Reshaping a minibinder against NosL

The only histidine in the binding site on NosL, a bacterial protein, sits where a long hydrophobic stretch gives way to polar strands. An 85-residue helical minibinder was modelled across both surfaces. Every structure here was predicted, and every verdict on binding was calculated from those structures rather than measured.

Target sequence: MNFIKKIRTIAGAIGLAAVLTGTMTPAMAHETKCPYCKLAVTQDTKEQDNEVLLRVGNKRIEYRCVMCAFAQSKTKFKGDLTIVAPTNVKSKKVTITRKGGQWSADPSTVVFVYQKGNHKECQELYRAVADEKTAAAYAKNKGFKEAKFLTLAQMIEISK

Starting binder: MSRFEREVYQFMRGMSRAERRRFLRRVIRGLYAILDELSEYLNEIQMENPDDNPNPELNAEIDLTQRQIRIVRRHIRFAKALLAQ

Structure prediction before any mutation:
């Protein structure tokens, strides 16, 4: 009997007893793995700077970065979908929509700041930003000397 | 007040402030462990269920798991709020 079935057996409500039993096993971080790149997606942080939400049908899938969400949207999902990505500003998000095979974004001025790194795990390789002026300020603030600003169309083309 | 919340208050009766804080940190750690397991399971079944020809049993499982994740997150917020007092 797997862990989920055990929770459901006791969890018509998740009760305190089940919670305390869980702490008797080795503690896992409160992070899940991105289903595309397998790197950690940090849950419930103030920054929320590496949690990208894809919705298709009743699915709600969290990815580490916007590139992972685009890549999997192209290879795994056929239907209409949305991708909600954090920006450089806390609590501000960009919504990207695929409807009838057509991609759009709100705001339509979105750009994606790309900074090439030597590490697979650099979390700031791709960042959605509301417009190009904000992206330039963000890149300067982060010291990204070789940053590139990609359009939505360019992001979709290069995502694999 | 949810059943989980009542149980937490009952368990804390008679505890010192230091004991309550240790208990609440333990509760939060256990809730995150459950959240991690539910989230990994949700990833698996969402990848398994095609969006263009969905399996109805997997759809129901996805909905149930999403509800359970929302409940766990609510409990985490509750326990963190108590710890912050």

The binder's first helix lay against target L16 and L20. Its long second helix ran past the histidine, target H30, toward target I61, and its third faced target R8 and N58. Each mutant was compared with the working design, the best found up to that point.

The first mutant combined G30A in the second helix with D63R in the third. Binder G30 had grazed target V19 and T23, while D63 had hydrogen-bonded to target N58. The pair was predicted to impair binding severely and was dropped. With no reliable pose to inspect, neither the added methyl group nor the charge reversal could be singled out.

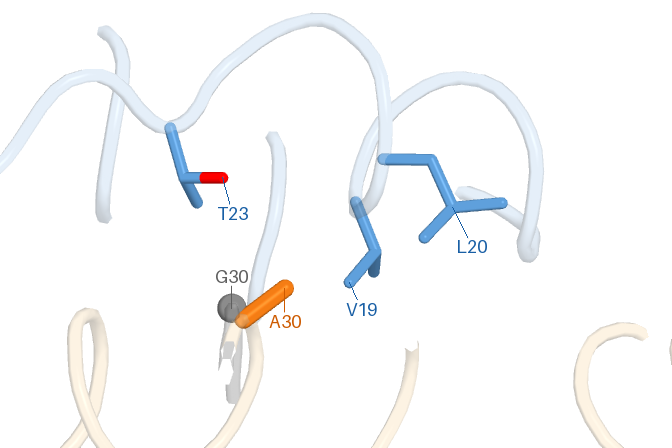
G30A near target V19, L20 and T23, with old side chains gray, new ones orange and target residues blue. Only one of the repeated predictions is pictured each time, with dashes for its possible hydrogen bonds; the text follows the consensus of the predictions, so the two can differ.

F23H and E37K changed the second helix, where binder F23 had rested against target L16 and L20, and E37 against target F3. The modelled interaction got stronger, and this became the working design. Both new side chains kept the same partners, while binder R25 and I28 gained contact with target M28, and binder R26 with target M24. The benefit may have come from that resettling of the helix, though neither substitution was tested alone.

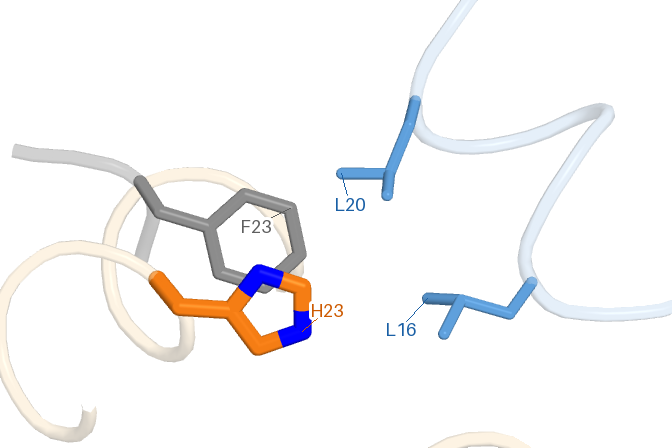
F23H beside target L16 and L20.

Next came M47S with E61K. Binder M47, at the end of the second helix, had nestled against target P35 and I61, and E61, in the third, had formed a salt bridge with target R8. The mutant came out far behind in the prediction and was discarded. It had no trustworthy pose, but serine would fill less hydrophobic space and lysine would face a like charge, so either could have been costly.

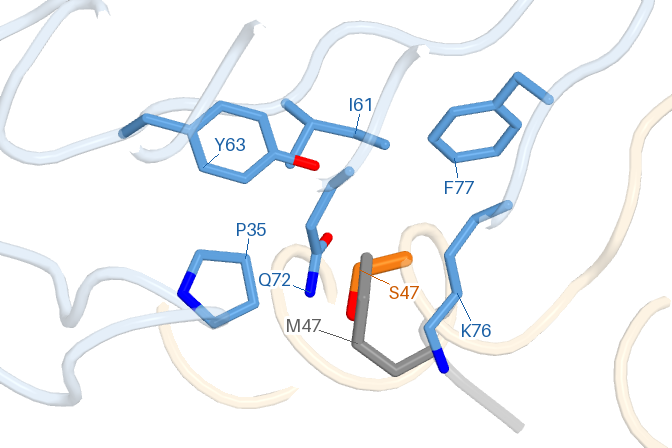
M47S among target P35, I61, Y63, Q72, K76 and F77.

Y32Q and Q46M both lay in the second helix. Binder Y32 had touched target M28, A29, H30 and D44, while Q46 had lain along target K59 and I61 and hydrogen-bonded to the backbone of target R60. Together they were expected to hurt badly and were not kept. The pose was too uncertain to read, although losing a broad aromatic face or a hydrogen-bonding amide offered plausible explanations.

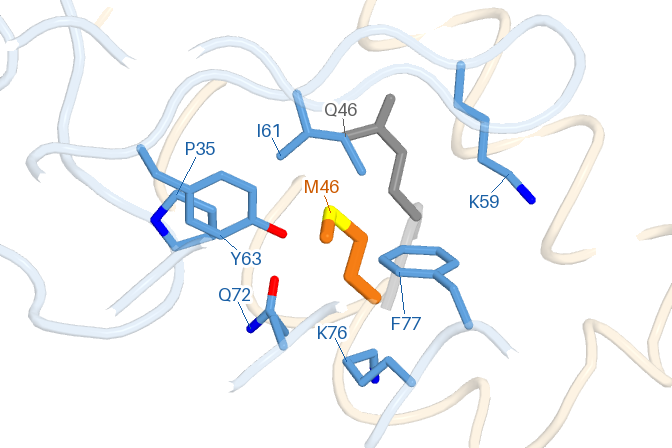
Q46M with target P35, K59, I61, Y63, Q72, K76 and F77.

H23F and K37A revisited the binder histidine against target L16 and L20 and the lysine against target F3. Binding was predicted to weaken, so H23 and K37 stayed. Phenylalanine still reached both leucines, but alanine only brushed target F3 and I4, and the recently gained contacts with target M24 and M28 vanished. This again suggested an effect on how the helix was seated, without separating the two positions.

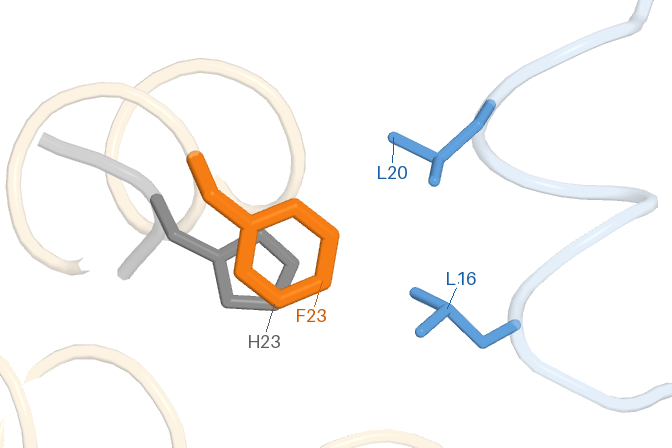
H23F next to target L16 and L20.

G30M put a long, flexible side chain where binder glycine had skimmed target V19, T23 and M24. It came out behind in the prediction and was set aside. Methionine made only glancing contact with target A18, G22 and M24, while binder E7, V8 and F11 lost their hold on target L16. It apparently disturbed the first helix's contacts and offered little in return.

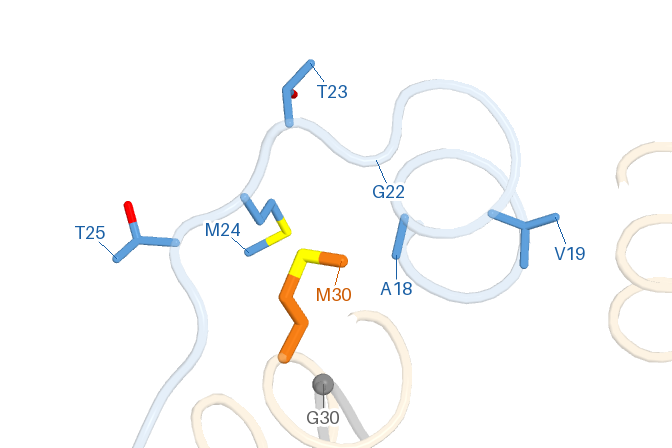
G30M amid target A18, V19, G22, T23, M24 and T25.

N43Q lengthened a second-helix amide that had been only loosely in touch with target T32, K33, I61 and E62. The substitution was predicted to improve binding and joined the working design. Binder Q43 now leaned on target I61 and hydrogen-bonded to the backbone of target E62. The extra methylene probably gave the amide enough reach to engage that strand.

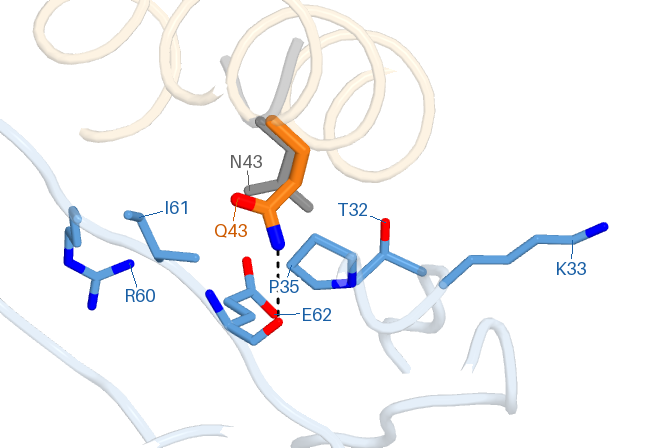
N43Q with target T32, K33, P35, R60, I61 and E62.

In R29V with L35F, both on the second helix, the outgoing arginine had lain against target M24 and T25, with backbone hydrogen bonds to the latter, and the leucine had touched target H30. The modelled interaction got much weaker, and the pair was rejected. Valine merely grazed target T23, phenylalanine met target Q43 instead of H30, and neighbouring contacts with target M24 and M28 disappeared. A short branched residue and a bulky ring together seemed to fit this stretch poorly.

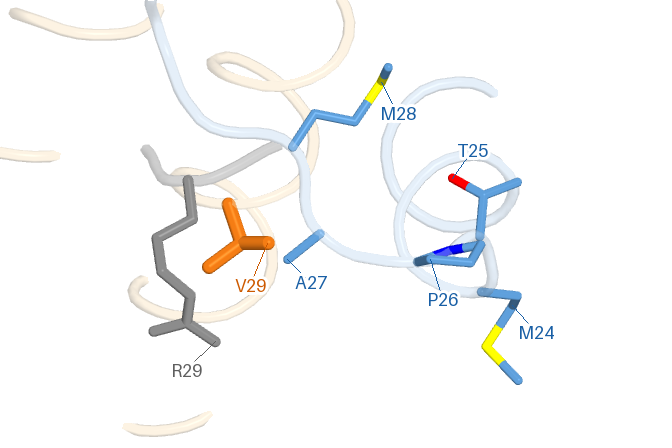
R29V along target M24, T25, P26, A27 and M28.

N59D added a negative charge in the third helix, at a residue in faint contact with target N58. Predicted binding was essentially unchanged, and asparagine stayed. Aspartate made the same marginal contact, suggesting that little depended on this side chain.

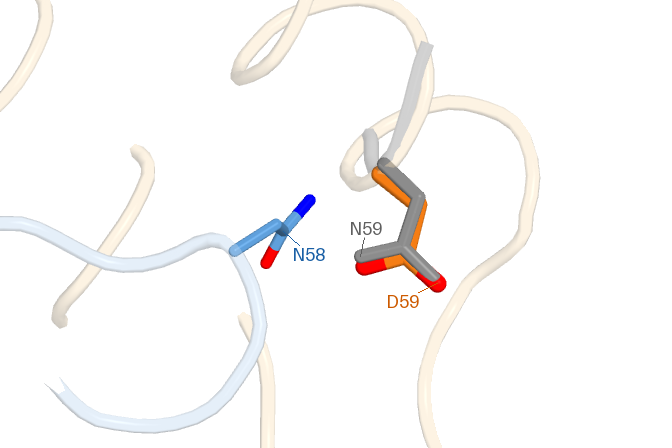
N59D near target N58.

E40D and L42F altered second-helix residues that had just brushed target T32 and R60, respectively. This mutant came out ahead in the prediction and became the working design. Binder D40 hydrogen-bonded to target T32, whereas F42 still hardly reached R60. Binder Q43 traded its contact with target I61 for one with E62 and added a hydrogen bond to the backbone of target K33. The shorter acid may have suited the threonine hydroxyl better, but the credit belonged to the pair.

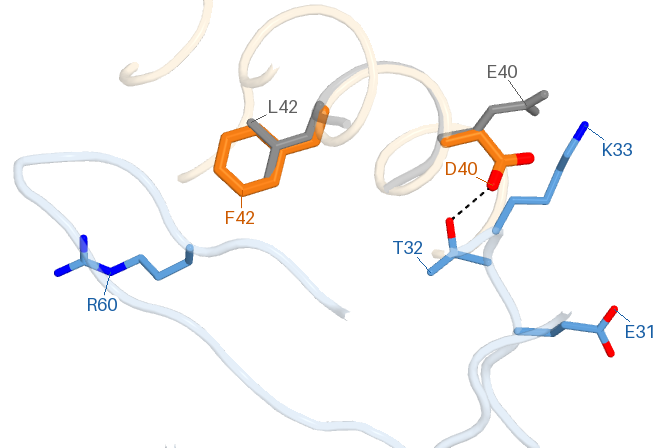
E40D and L42F with target E31, T32, K33 and R60.

D36N removed the charge from a second-helix residue hydrogen-bonded to target H30 and the backbone of target E31. The prediction hardly moved, and aspartate was retained. Asparagine preserved both bonds and also reached the backbone of target A29, so hydrogen bonding seemed to matter more here than charge.

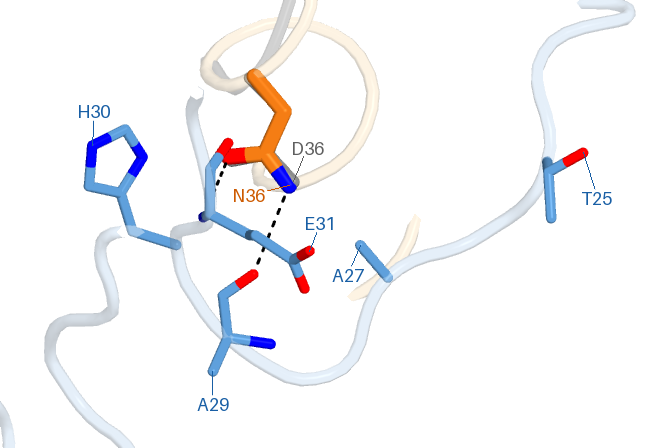
D36N beside target T25, A27, A29, H30 and E31.

N59D returned alongside H75N, also in the third helix. By then binder N59 was hydrogen-bonded to target N58, while H75 lightly touched target I14. The pair was expected neither to help nor to hurt, and was left out. Aspartate only grazed N58, and the new asparagine found no lasting partner, consistent with both positions being peripheral.

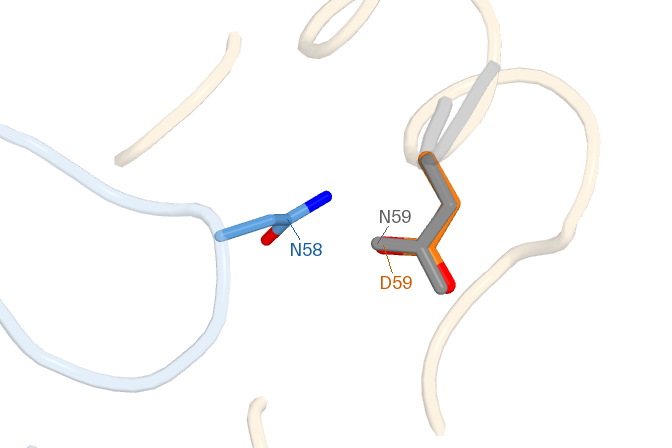
N59D opposite target N58.

Y32S and R73I replaced binder residues that shared a partner, target D44. The tyrosine had hydrogen-bonded to it while covering target M28, A29 and H30; the third-helix arginine had salt-bridged to it and hydrogen-bonded to target Q43. Binding was predicted to weaken sharply, and both originals stayed. Neither replacement held any steady contact. Serine was probably too short and isoleucine could not pair with an acid, though their separate costs remained unknown.

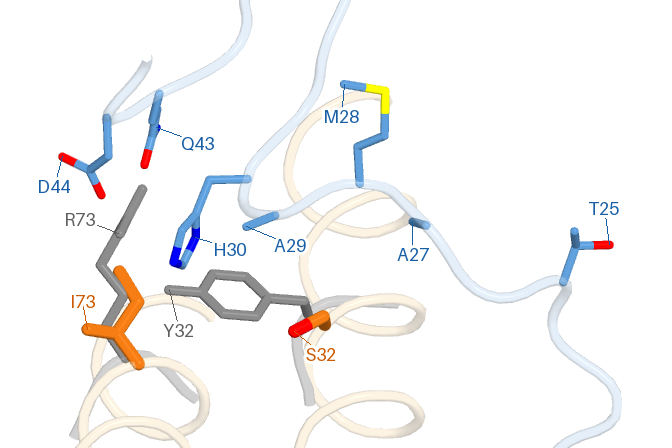
Y32S and R73I with target T25, A27, M28, A29, H30, Q43 and D44.

R26F and Q66Y introduced rings into the second and third helices, where the old residues had rested on target M24 and R60, respectively. The mutant fell far behind in the prediction and was abandoned. The binder shifted, placing F26 against target V19, G22 and T25, and Y66 against target L53 and E62. First-helix contacts with target G15 and L16 were lost, and the new packing apparently could not compensate.

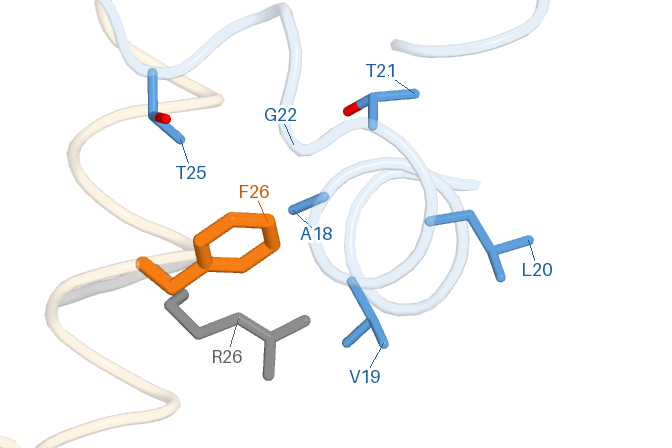
R26F with target A18, V19, L20, T21, G22 and T25, the old binder overlaid on the new pose.

G30Y placed a ring at the binder glycine lying close to target V19, T23 and M24. The modelled interaction was about as strong as before, so glycine remained. Tyrosine settled against target I10, A18, V19 and M24, but binder F4 and V8 lost target L16. Gains and losses may have cancelled. Since methionine had fared worse than the larger tyrosine, size alone could not explain this position.

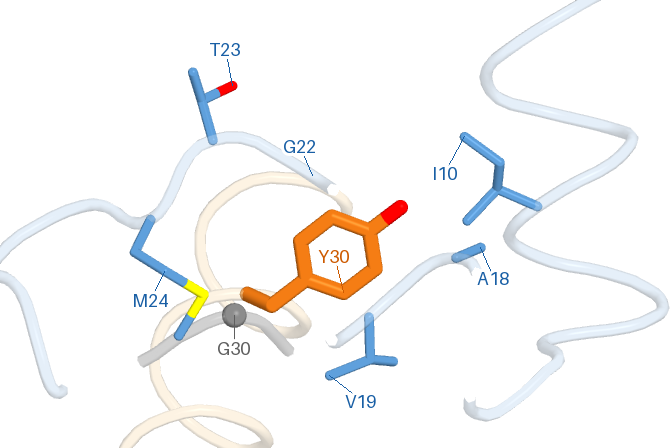
G30Y among target I10, A18, V19, G22, T23 and M24.

The best design carried F23H, E37K, E40D, L42F and N43Q. It was predicted to bind far better than the starting binder, with a confidently modelled interface.

Final binder: MSRFEREVYQFMRGMSRAERRRHLRRVIRGLYAILDKLSDYFQEIQMENPDDNPNPELNAEIDLTQRQIRIVRRHIRFAKALLAQ

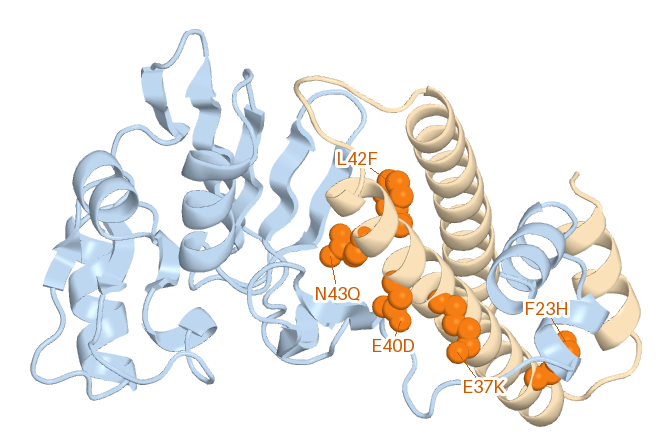
The final complex, with the target pale blue, the binder pale orange and side chains differing from the start as orange spheres.

For this target, the predictions favored keeping binder F4, V8 and F11 against target L16, with H23 and K37 taken as a pair. Around target H30 and D44, they favored a hydrogen-bonding residue at binder 36, acid or amide, with aromatic Y32 and basic R73. Along the target strands, they favored glutamine at binder 43, aspartate at 40 together with F42, and retaining polar Q46 and hydrophobic M47. Acidic binder E61 complemented target R8. Much of this evidence came from paired substitutions, so individual contributions remained uncertain.

The predictions argued against shrinking binder Y32 or M47, reversing the charge of E61 or D63, and replacing R26, R29, L35 or Q66 in the combinations tried. Nothing tested beat glycine at binder 30, and added bulk that drew the first helix off target L16 never brought a predicted gain.